The target is a DinB family protein from Planctomycetota: MNAVDILKNNTAMCRKFAVDLITDMKDSAMTQPTKNGGNHPLWVLGHLAYSEGSMIQGMMLGKDNPLADWKDLFEGGSEPTTDASKYPSFDEIMKKSDEVHALTMQYLEGITEADLEKPSAACPDEYKEWFGTVGKCLNINALHPFMHYGQVADARRAAGRKPLMM

The starting nanobody, numbered sequentially along its chain, is: QVQLQESGGGLVQAGGSLRLSCKASGITFKLNSMTWYRQAPGKERELVALITRGDYTLTVDSVKGRFTISRDNVQNTVYLEMNNLKPEDTAVYYCNARNFKDNEDYWGQGTQVTVSS

Predicted starting complex, target first:
Amino acid sequence: MNAVDILKNNTAMCRKFAVDLITDMKDSAMTQPTKNGGNHPLWVLGHLAYSEGSMIQGMMLGKDNPLADWKDLFEGGSEPTTDASKYPSFDEIMKKSDEVHALTMQYLEGITEADLEKPSAACPDEYKEWFGTVGKCLNINALHPFMHYGQVADARRAAGRKPLMM
Amino acid sequence: QVQLQESGGGLVQAGGSLRLSCKASGITFKLNSMTWYRQAPGKERELVALITRGDYTLTVDSVKGRFTISRDNVQNTVYLEMNNLKPEDTAVYYCNARNFKDNEDYWGQGTQVTVSS
């Protein structure tokens, strides 16, 4: 198992766990954060999708983010609202999430470990420490769902739901 | 020359099953990702399922648990097993192969699936 194989496994696994946790809330109020406010499950889903498009298609590959229209709703640092009508539906967000994830998985099939050292095509200088190479973009994208996993788990507990992994 | 040929579509009652096949030629099949898309009348083409050369599969949320993608690298064929079909699954289903070097897409002609109530 080489570094590309690990990136493939983690990209798929971390996303699956986070998405499964969020999707299990589909019958509940998905725009309710924890008691301290913050990022709610619907925002986390959109944010993960937008961010994957920005990091992989945008900075790493130098292409337009296919979700660029969602910037104000979902970019890091945006202010989530509890008003569900301000967001695309869960189904629309999931559809776009699946589409950008498929592009990332297809890209991972086409590379070798040597490609991980290549510079990102369109990374701004101020972000090069974190996103300056193909390997850095892929690594942060793979882990990104787990950076938000606890926020979703806390929101689920606040809504009275049991853990999925018992 | 790359050719993708879908088969296995047809008319089926709701709750029924179909298996779609897509046979590929003119590519090194085992090195490509294979994808199923569908397009209903008046709608945009949408992703249904992906299988990578490493056998990672993704099935979109709307068909998860009902559809299964698989591949046979000896027969150069990708399959879509569709169970518990619903009228909203009615569409033309397209096979896609993506060249891993150049992101070139190859498309089949499509096969019609019609699910009656």
């Amino acid at each position: 198992m080489n570094a590309v194989d690990i990136l493939k496994n983690n990209t798929a696994m971390c996303r699956k766990f986070a998405v499964d946790l969020i999707t299990d809330m589909k019958d509940s109020a998905m725009t309710q954060p924890t008691k301290n406010g913050g990022n709610h499950p619907l925002w986390v889903l959109g944010h993960l999708a937008y961010s994957e498009g920005s990091m992989i298609q945008g900075m790493m590959l130098g292409k337009d983010n296919p979700l660029a229209d969602w910037k104000d709703l979902f970019e890091g640092g945006s202010e989530p609202t509890t008003d569900a009508s301000k967001y695309p539906s869960f189904d629309e967000i999931m559809k776009k999430s699946d589409e950008v994830h498929a592009l990332t998985m297809q890209y991972l099939e086409g590379i070798t470990e040597a490609d991980l050292e290549k510079p990102s095509a369109a990374c701004p200088d101020e972000y090069k420490e974190w996103f300056g190479t193909v390997g850095k973009c892929l690594n942060i994208n793979a882990l990104h769902p787990f950076m938000h996993y606890g926020q979703v788990a806390d929101a689920r507990r606040a809504a009275g739901r049991k853990p999925l992994m018992m | 020359q790359v050719q993708l040929q879908e088969s296995g579509g047809g008319l089926v009652q709701a709750g029924g099953s179909l298996r779609l096949s897509c046979k590929a030629s003119g590519i090194t099949f085992k090195l490509n990702s294979m994808t199923w898309y569908r397009q209903a009348p008046g709608k945009e083409r949408e992703l249904v399922a992906l299988i990578t050369r490493g056998d990672y599969t993704l099935t979109v949320d709307s068909v998860k648990g009902r559809f299964t993608i698989s591949r046979d690298n000896v027969q150069n064929t990708v399959y879509l097993e569709m169970n518990n079909l619903k009228p909203e699954d009615t569409a033309v289903y397209y096979c896609n192969a993506r060249n891993f070097k150049d992101n070139e897409d190859y498309w089949g002609q499509g096969t019609q699936v019609t699910v009656s109530s």

None of these binders has been made or assayed; every structure and outcome is computed.

What does glutamine in place of Gly54, in the binder's CDR2, do? Computed binding goes down. Glycine only grazes target Glu109, whereas glutamine rests against it, makes a backbone hydrogen bond to it and also bonds to target Lys8. Elsewhere, binder Leu58 loses contact with target Asp98. The loop may need glycine's flexibility more than the added bonds. The starting design remains the incumbent, the best so far.

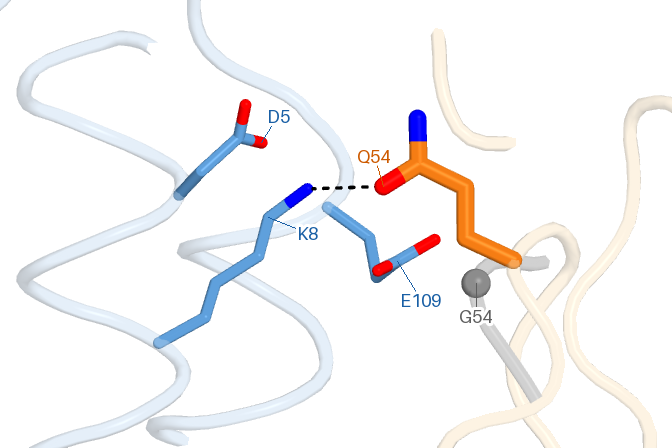
Glutamine in place of Gly54 near target Lys8 and Glu109, with the old residue gray, the new one orange and the target's residues blue. In every panel, a dashed line is a polar contact in that particular model; the discussion ignores those that don't recur across predictions.

How about arginine in place of Ser33 in CDR1, with valine in place of Thr52 and arginine in place of Tyr56 in CDR2? Predicted affinity is far lower, and no reliable pose emerges. In the incumbent, Ser33 makes little contact, but Thr52 hydrogen-bonds to target Glu109 and Tyr56 lies against target Ala12 and Met105. Valine lacks the hydroxyl and arginine brings charge to a nonpolar patch, so either could contribute.

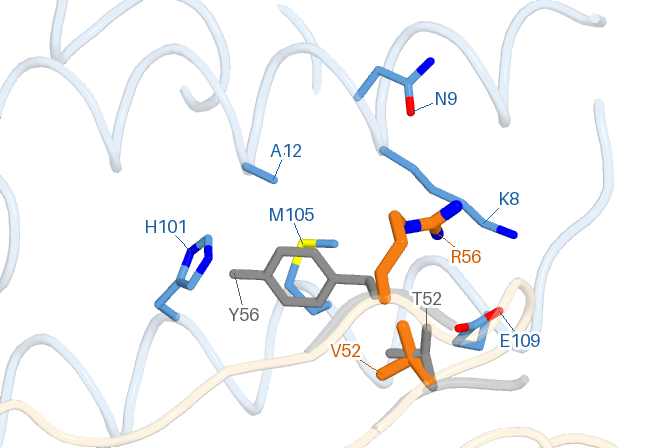
Arginine in place of Tyr56 and valine in place of Thr52, overlaid on the earlier pose near target Ala12, His101, Met105 and Glu109.

What happens with isoleucine in place of Leu58 in CDR2? The design is a much poorer predicted binder. Leucine sits against target Asp98 and His101, but the variant cannot be placed with confidence. The two side chains are equal in size, which suggests that branching next to the backbone fits badly here.

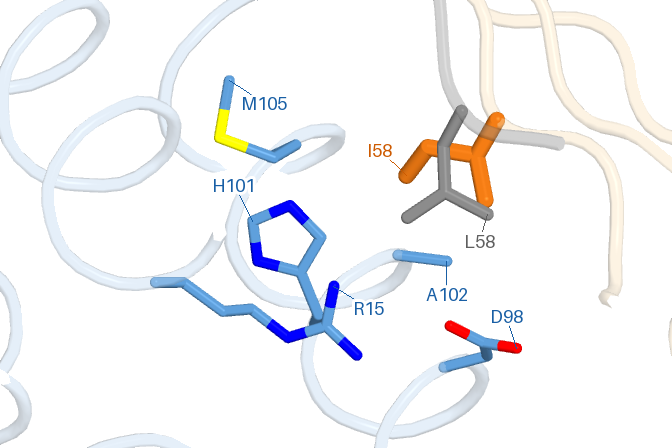
Isoleucine in place of Leu58 beside target Asp98 and His101.

And asparagine in place of Ser33? Computed binding goes up. Serine only brushes target Gln106 and Glu109, while the longer asparagine settles against Gln106. That polar contact apparently outweighs the loss of binder Arg53's salt bridge to Glu109. This design becomes the incumbent.

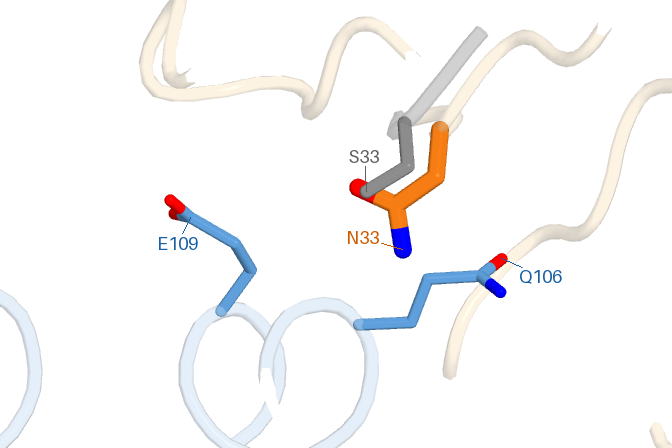
Asparagine in place of Ser33 beside target Gln106 and Glu109.

What follows from glutamate in place of Asn33 and glycine in place of Thr35 in CDR1, plus lysine in place of Tyr56? The calculation strongly disfavors the design and leaves its pose uncertain. The swaps replace two neighbors of target Gln106 and remove the ring covering target Ala12 and Met105. Their separate costs cannot be untangled.

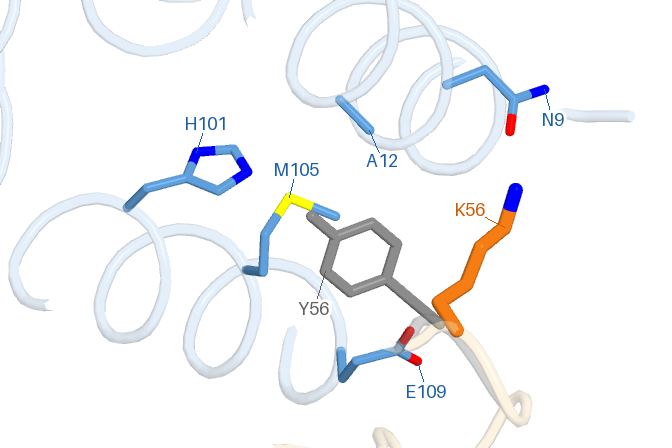
Lysine in place of Tyr56, overlaid on the earlier pose near target Ala12, His101 and Met105.

What does glutamate in place of Tyr56 do alone? Computed binding drops sharply, with no dependable pose. Tyrosine offers both a ring for target Ala12 and Met105 and a hydrogen bond to target His101. Glutamate probably covers that patch poorly and may be repelled by target Glu109.

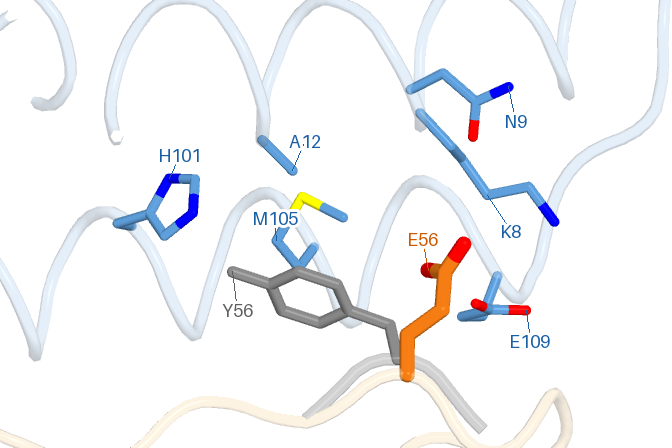
Glutamate in place of Tyr56, overlaid on the earlier pose near target Ala12, His101, Met105 and Glu109.

How does aspartate in place of Gly54 fare? Predicted affinity is much lower. The incumbent's glycine makes a backbone hydrogen bond to target Glu109; the variant's contacts are unresolved. As with glutamine, a side chain may strain the loop, and an acid beside Glu109 could add repulsion.

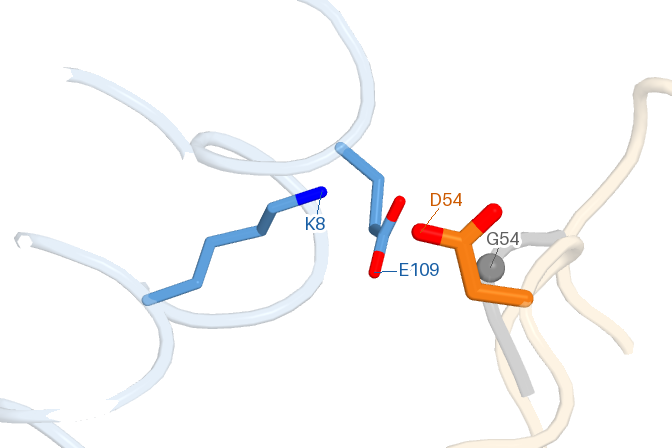
Aspartate in place of Gly54, overlaid on the earlier pose near target Lys8 and Glu109.

What if asparagine in place of Arg53, in CDR2, accompanies isoleucine in place of Leu58? The pair is heavily disfavored by the calculation. Arg53 leans on target Glu109 and bonds to its backbone, but no trustworthy pose shows what asparagine does. The isoleucine swap is costly alone, so this says little about position 53.

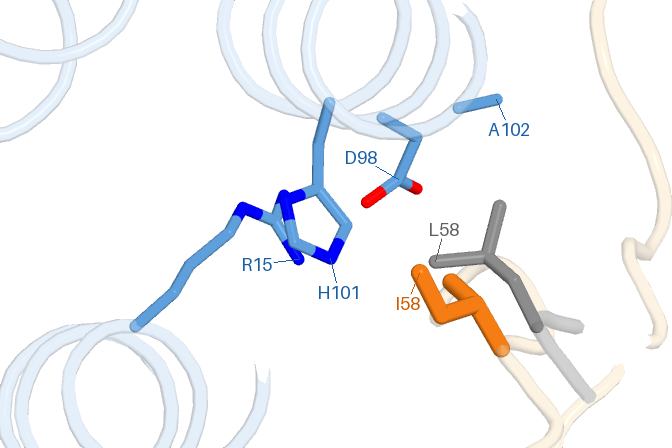
Isoleucine in place of Leu58 among target Arg15, Asp98, His101 and Ala102.

What comes of glycine in place of Asp55 in CDR2, with leucine in place of Phe100 and aspartate in place of Asn103 in CDR3? The design is a better predicted binder. Phenylalanine touches target Gly110, whereas leucine reaches Glu109 too. Binder residue 103, previously without a steady partner, now forms a salt bridge with target Lys63. Position 55 has no lasting contact either way. Both CDR3 changes plausibly help, though neither is isolated, and all three swaps enter the incumbent.

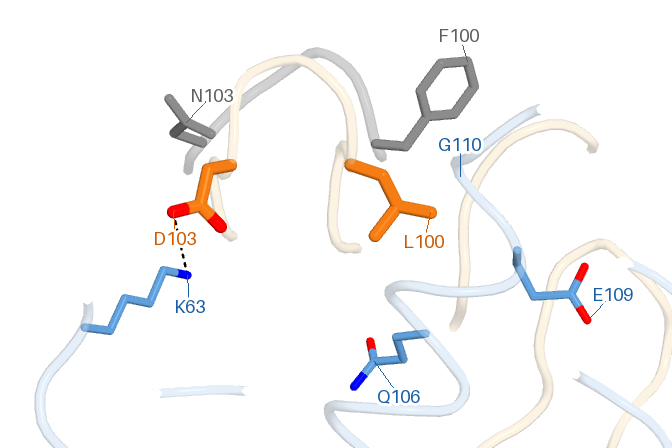
Leucine in place of Phe100 and aspartate in place of Asn103, with target Lys63, Glu109 and Gly110.

How does CDR2 take tyrosine in place of Leu50, alanine in place of Thr52 and aspartate in place of Tyr56? Computed binding falls steeply, and the complex has no clear arrangement. Leu50 nestles against target Ala102 and Gln106, where tyrosine may be too bulky. Alanine cannot supply threonine's hydroxyl to target Glu109, and aspartate removes the ring at 56.

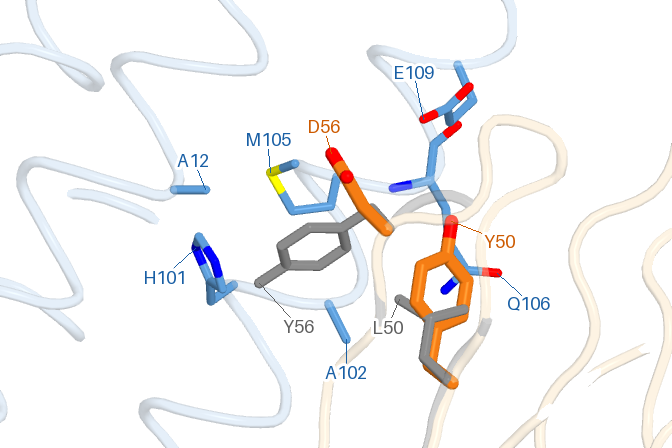
Aspartate in place of Tyr56 and tyrosine in place of Leu50, overlaid on the earlier pose near target Ala12, Ala102, Met105 and Gln106.

What about tyrosine in place of Thr52? This is a far poorer predicted binder, with no settled pose. Threonine sits against target Glu109 and hydrogen-bonds to it. Tyrosine carries its hydroxyl much farther out, so the site probably needs a polar group on a compact side chain.

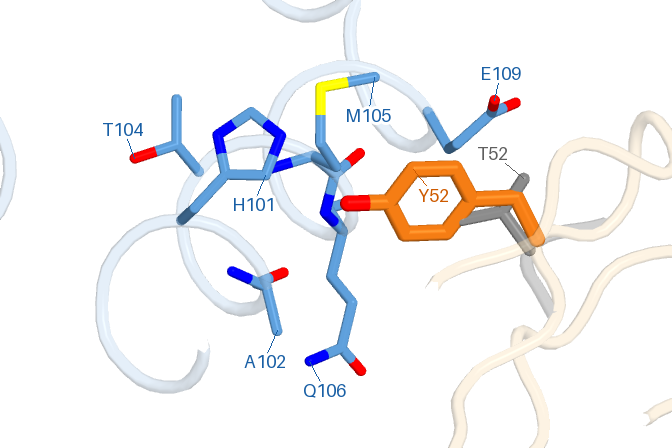
Tyrosine in place of Thr52, overlaid on the earlier pose near target Met105, Gln106 and Glu109.

What is the effect of serine in place of Arg53, with alanine in place of Glu104 in CDR3? Predicted affinity is higher. By now the arginine only skims target Glu109, while the small serine tucks against it. Binder residue 104 has no steady contact before or after, so the contacts reveal no role for that swap. The incumbent takes on both.

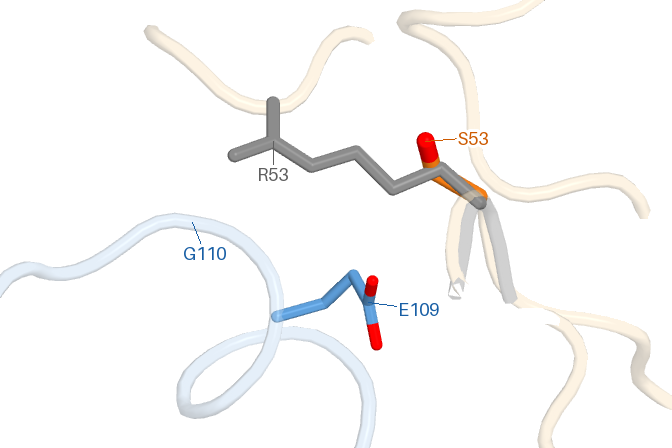
Serine in place of Arg53 beside target Glu109 and Gly110.

How do valine in place of Leu58 and phenylalanine in place of Leu100 perform? The calculation strongly disfavors them and cannot position the binder reliably. The leucine at 58 contacts target His101, and the one at 100 meets target Glu109 and Gly110. Earlier incumbents dock with Phe100, so suspicion falls on valine, which branches near the backbone as isoleucine does.

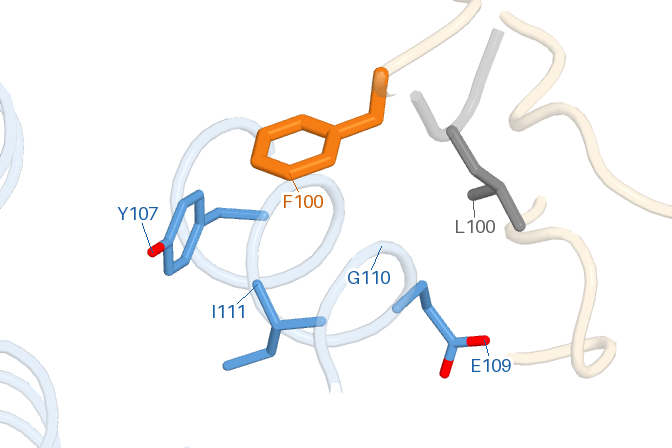
Phenylalanine in place of Leu100 near target Glu109 and Gly110.

And arginine in place of Leu58 with glutamate in place of Leu100? Computed binding goes far down, leaving the new contacts unknown. Two nonpolar side chains that lie against the target become charged. Burying charge is generally expensive, and the glutamate may also repel target Glu109.

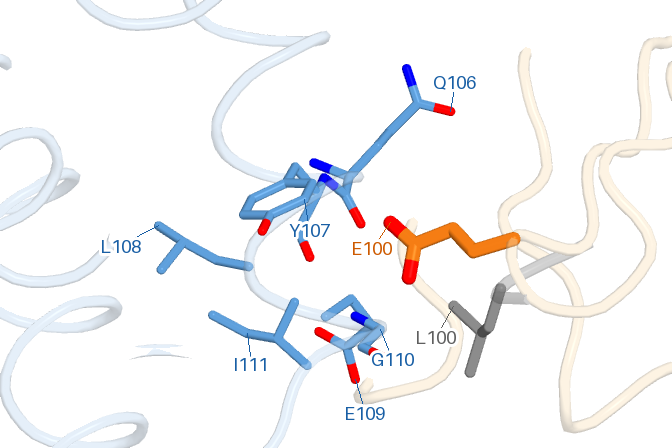
Glutamate in place of Leu100, overlaid on the earlier pose near target Glu109 and Gly110.

What results from histidine in place of Leu50, phenylalanine in place of Arg98 in CDR3, and serine in place of Leu100? Predicted affinity is much lower, without a convincing pose. Arg98 has only a glancing contact with target Gln106, so the likelier cost is making both leucines polar, one facing target Ala102 and the other Gly110.

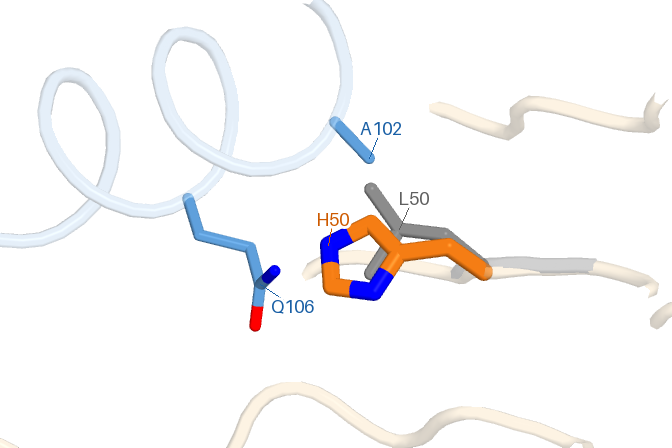
Histidine in place of Leu50, overlaid on the earlier pose near target Ala102 and Gln106.

What happens with tyrosine in place of Asn32 in CDR1, serine in place of Asn33 and glycine in place of Arg98? The design is a much poorer predicted binder. Asn33 rests on target Gln106 and hydrogen-bonds to its backbone, whereas serine scarcely reaches it. Neither Tyr32 nor Gly98 holds a steady contact. Binder Ser53 loses target Glu109, and Leu100 shifts from target Glu109 and Gly110 to Gln106 and Tyr107, suggesting that the swaps together unseat neighboring loops.

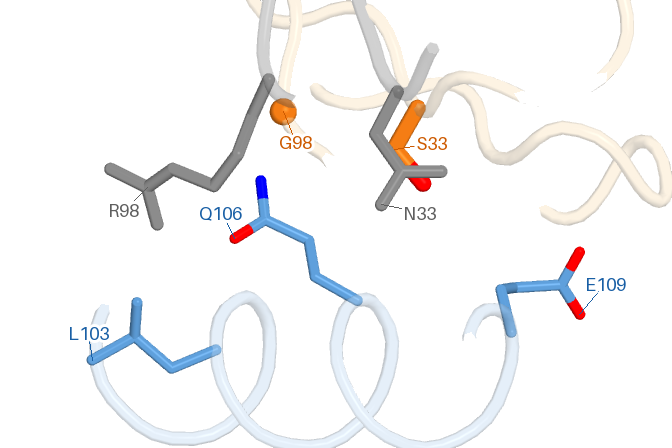
Serine in place of Asn33 and glycine in place of Arg98, near target Gln106 and Glu109.

What does phenylalanine in place of Tyr56 do? Computed binding goes down sharply. The ring still covers target Ala12 and Met105, but the hydrogen bond to target His101 disappears, as does binder Asp103's salt bridge with target Lys63. Only a hydroxyl has been removed, so its bond probably helps align the wider interface.

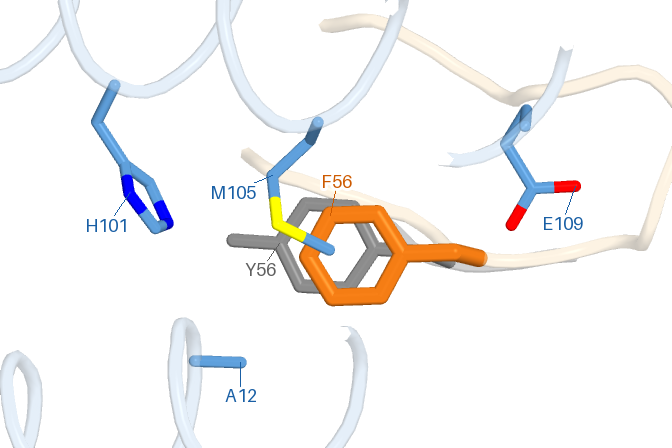
Phenylalanine in place of Tyr56 beside target Ala12, His101 and Met105.

The best design overall carries asparagine in place of Ser33, serine in place of Arg53, glycine in place of Asp55, leucine in place of Phe100, aspartate in place of Asn103 and alanine in place of Glu104. It is a far better predicted binder than the start, with a confidently modelled interface.

Its sequence is: QVQLQESGGGLVQAGGSLRLSCKASGITFKLNNMTWYRQAPGKERELVALITSGGYTLTVDSVKGRFTISRDNVQNTVYLEMNNLKPEDTAVYYCNARNLKDDADYWGQGTQVTVSS

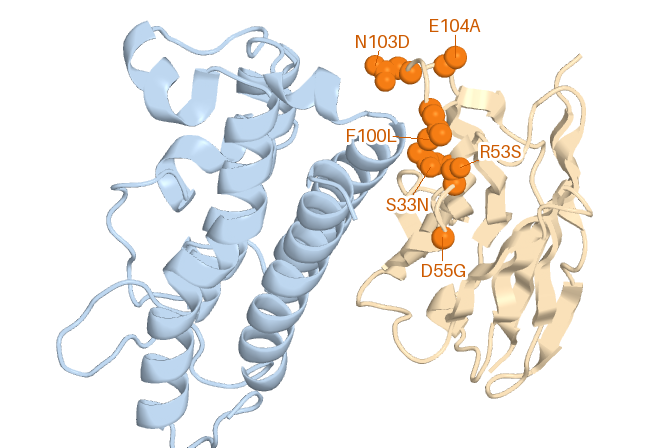
The final complex, with the target pale blue, the binder pale orange and side chains that differ from the start as orange spheres.

On this largely helical site, the predictions favor a binder anchored by CDR2. Position 56 wants tyrosine, with its ring on target Ala12 and Met105 and its hydroxyl bonded to His101. Leucines at 50 and 58 cover target Ala102 and His101, while the compact Thr52, Ser53 and Gly54 gather around target Glu109. Asparagine at 33 engages target Gln106. Leucine at 100 and an aspartate at 103 facing target Lys63 are favored as part of a group of swaps. The binder's framework adds contacts that no swap probes, including salt bridges from Glu46 to target Lys95 and from Lys64 to target Asp20.

The predictions argue against charge or a missing hydroxyl at 56, branching near the backbone at 58, bulk at 52 and replacing the glycine at 54. Even conservative swaps at 56 and 58 carry a large computed cost.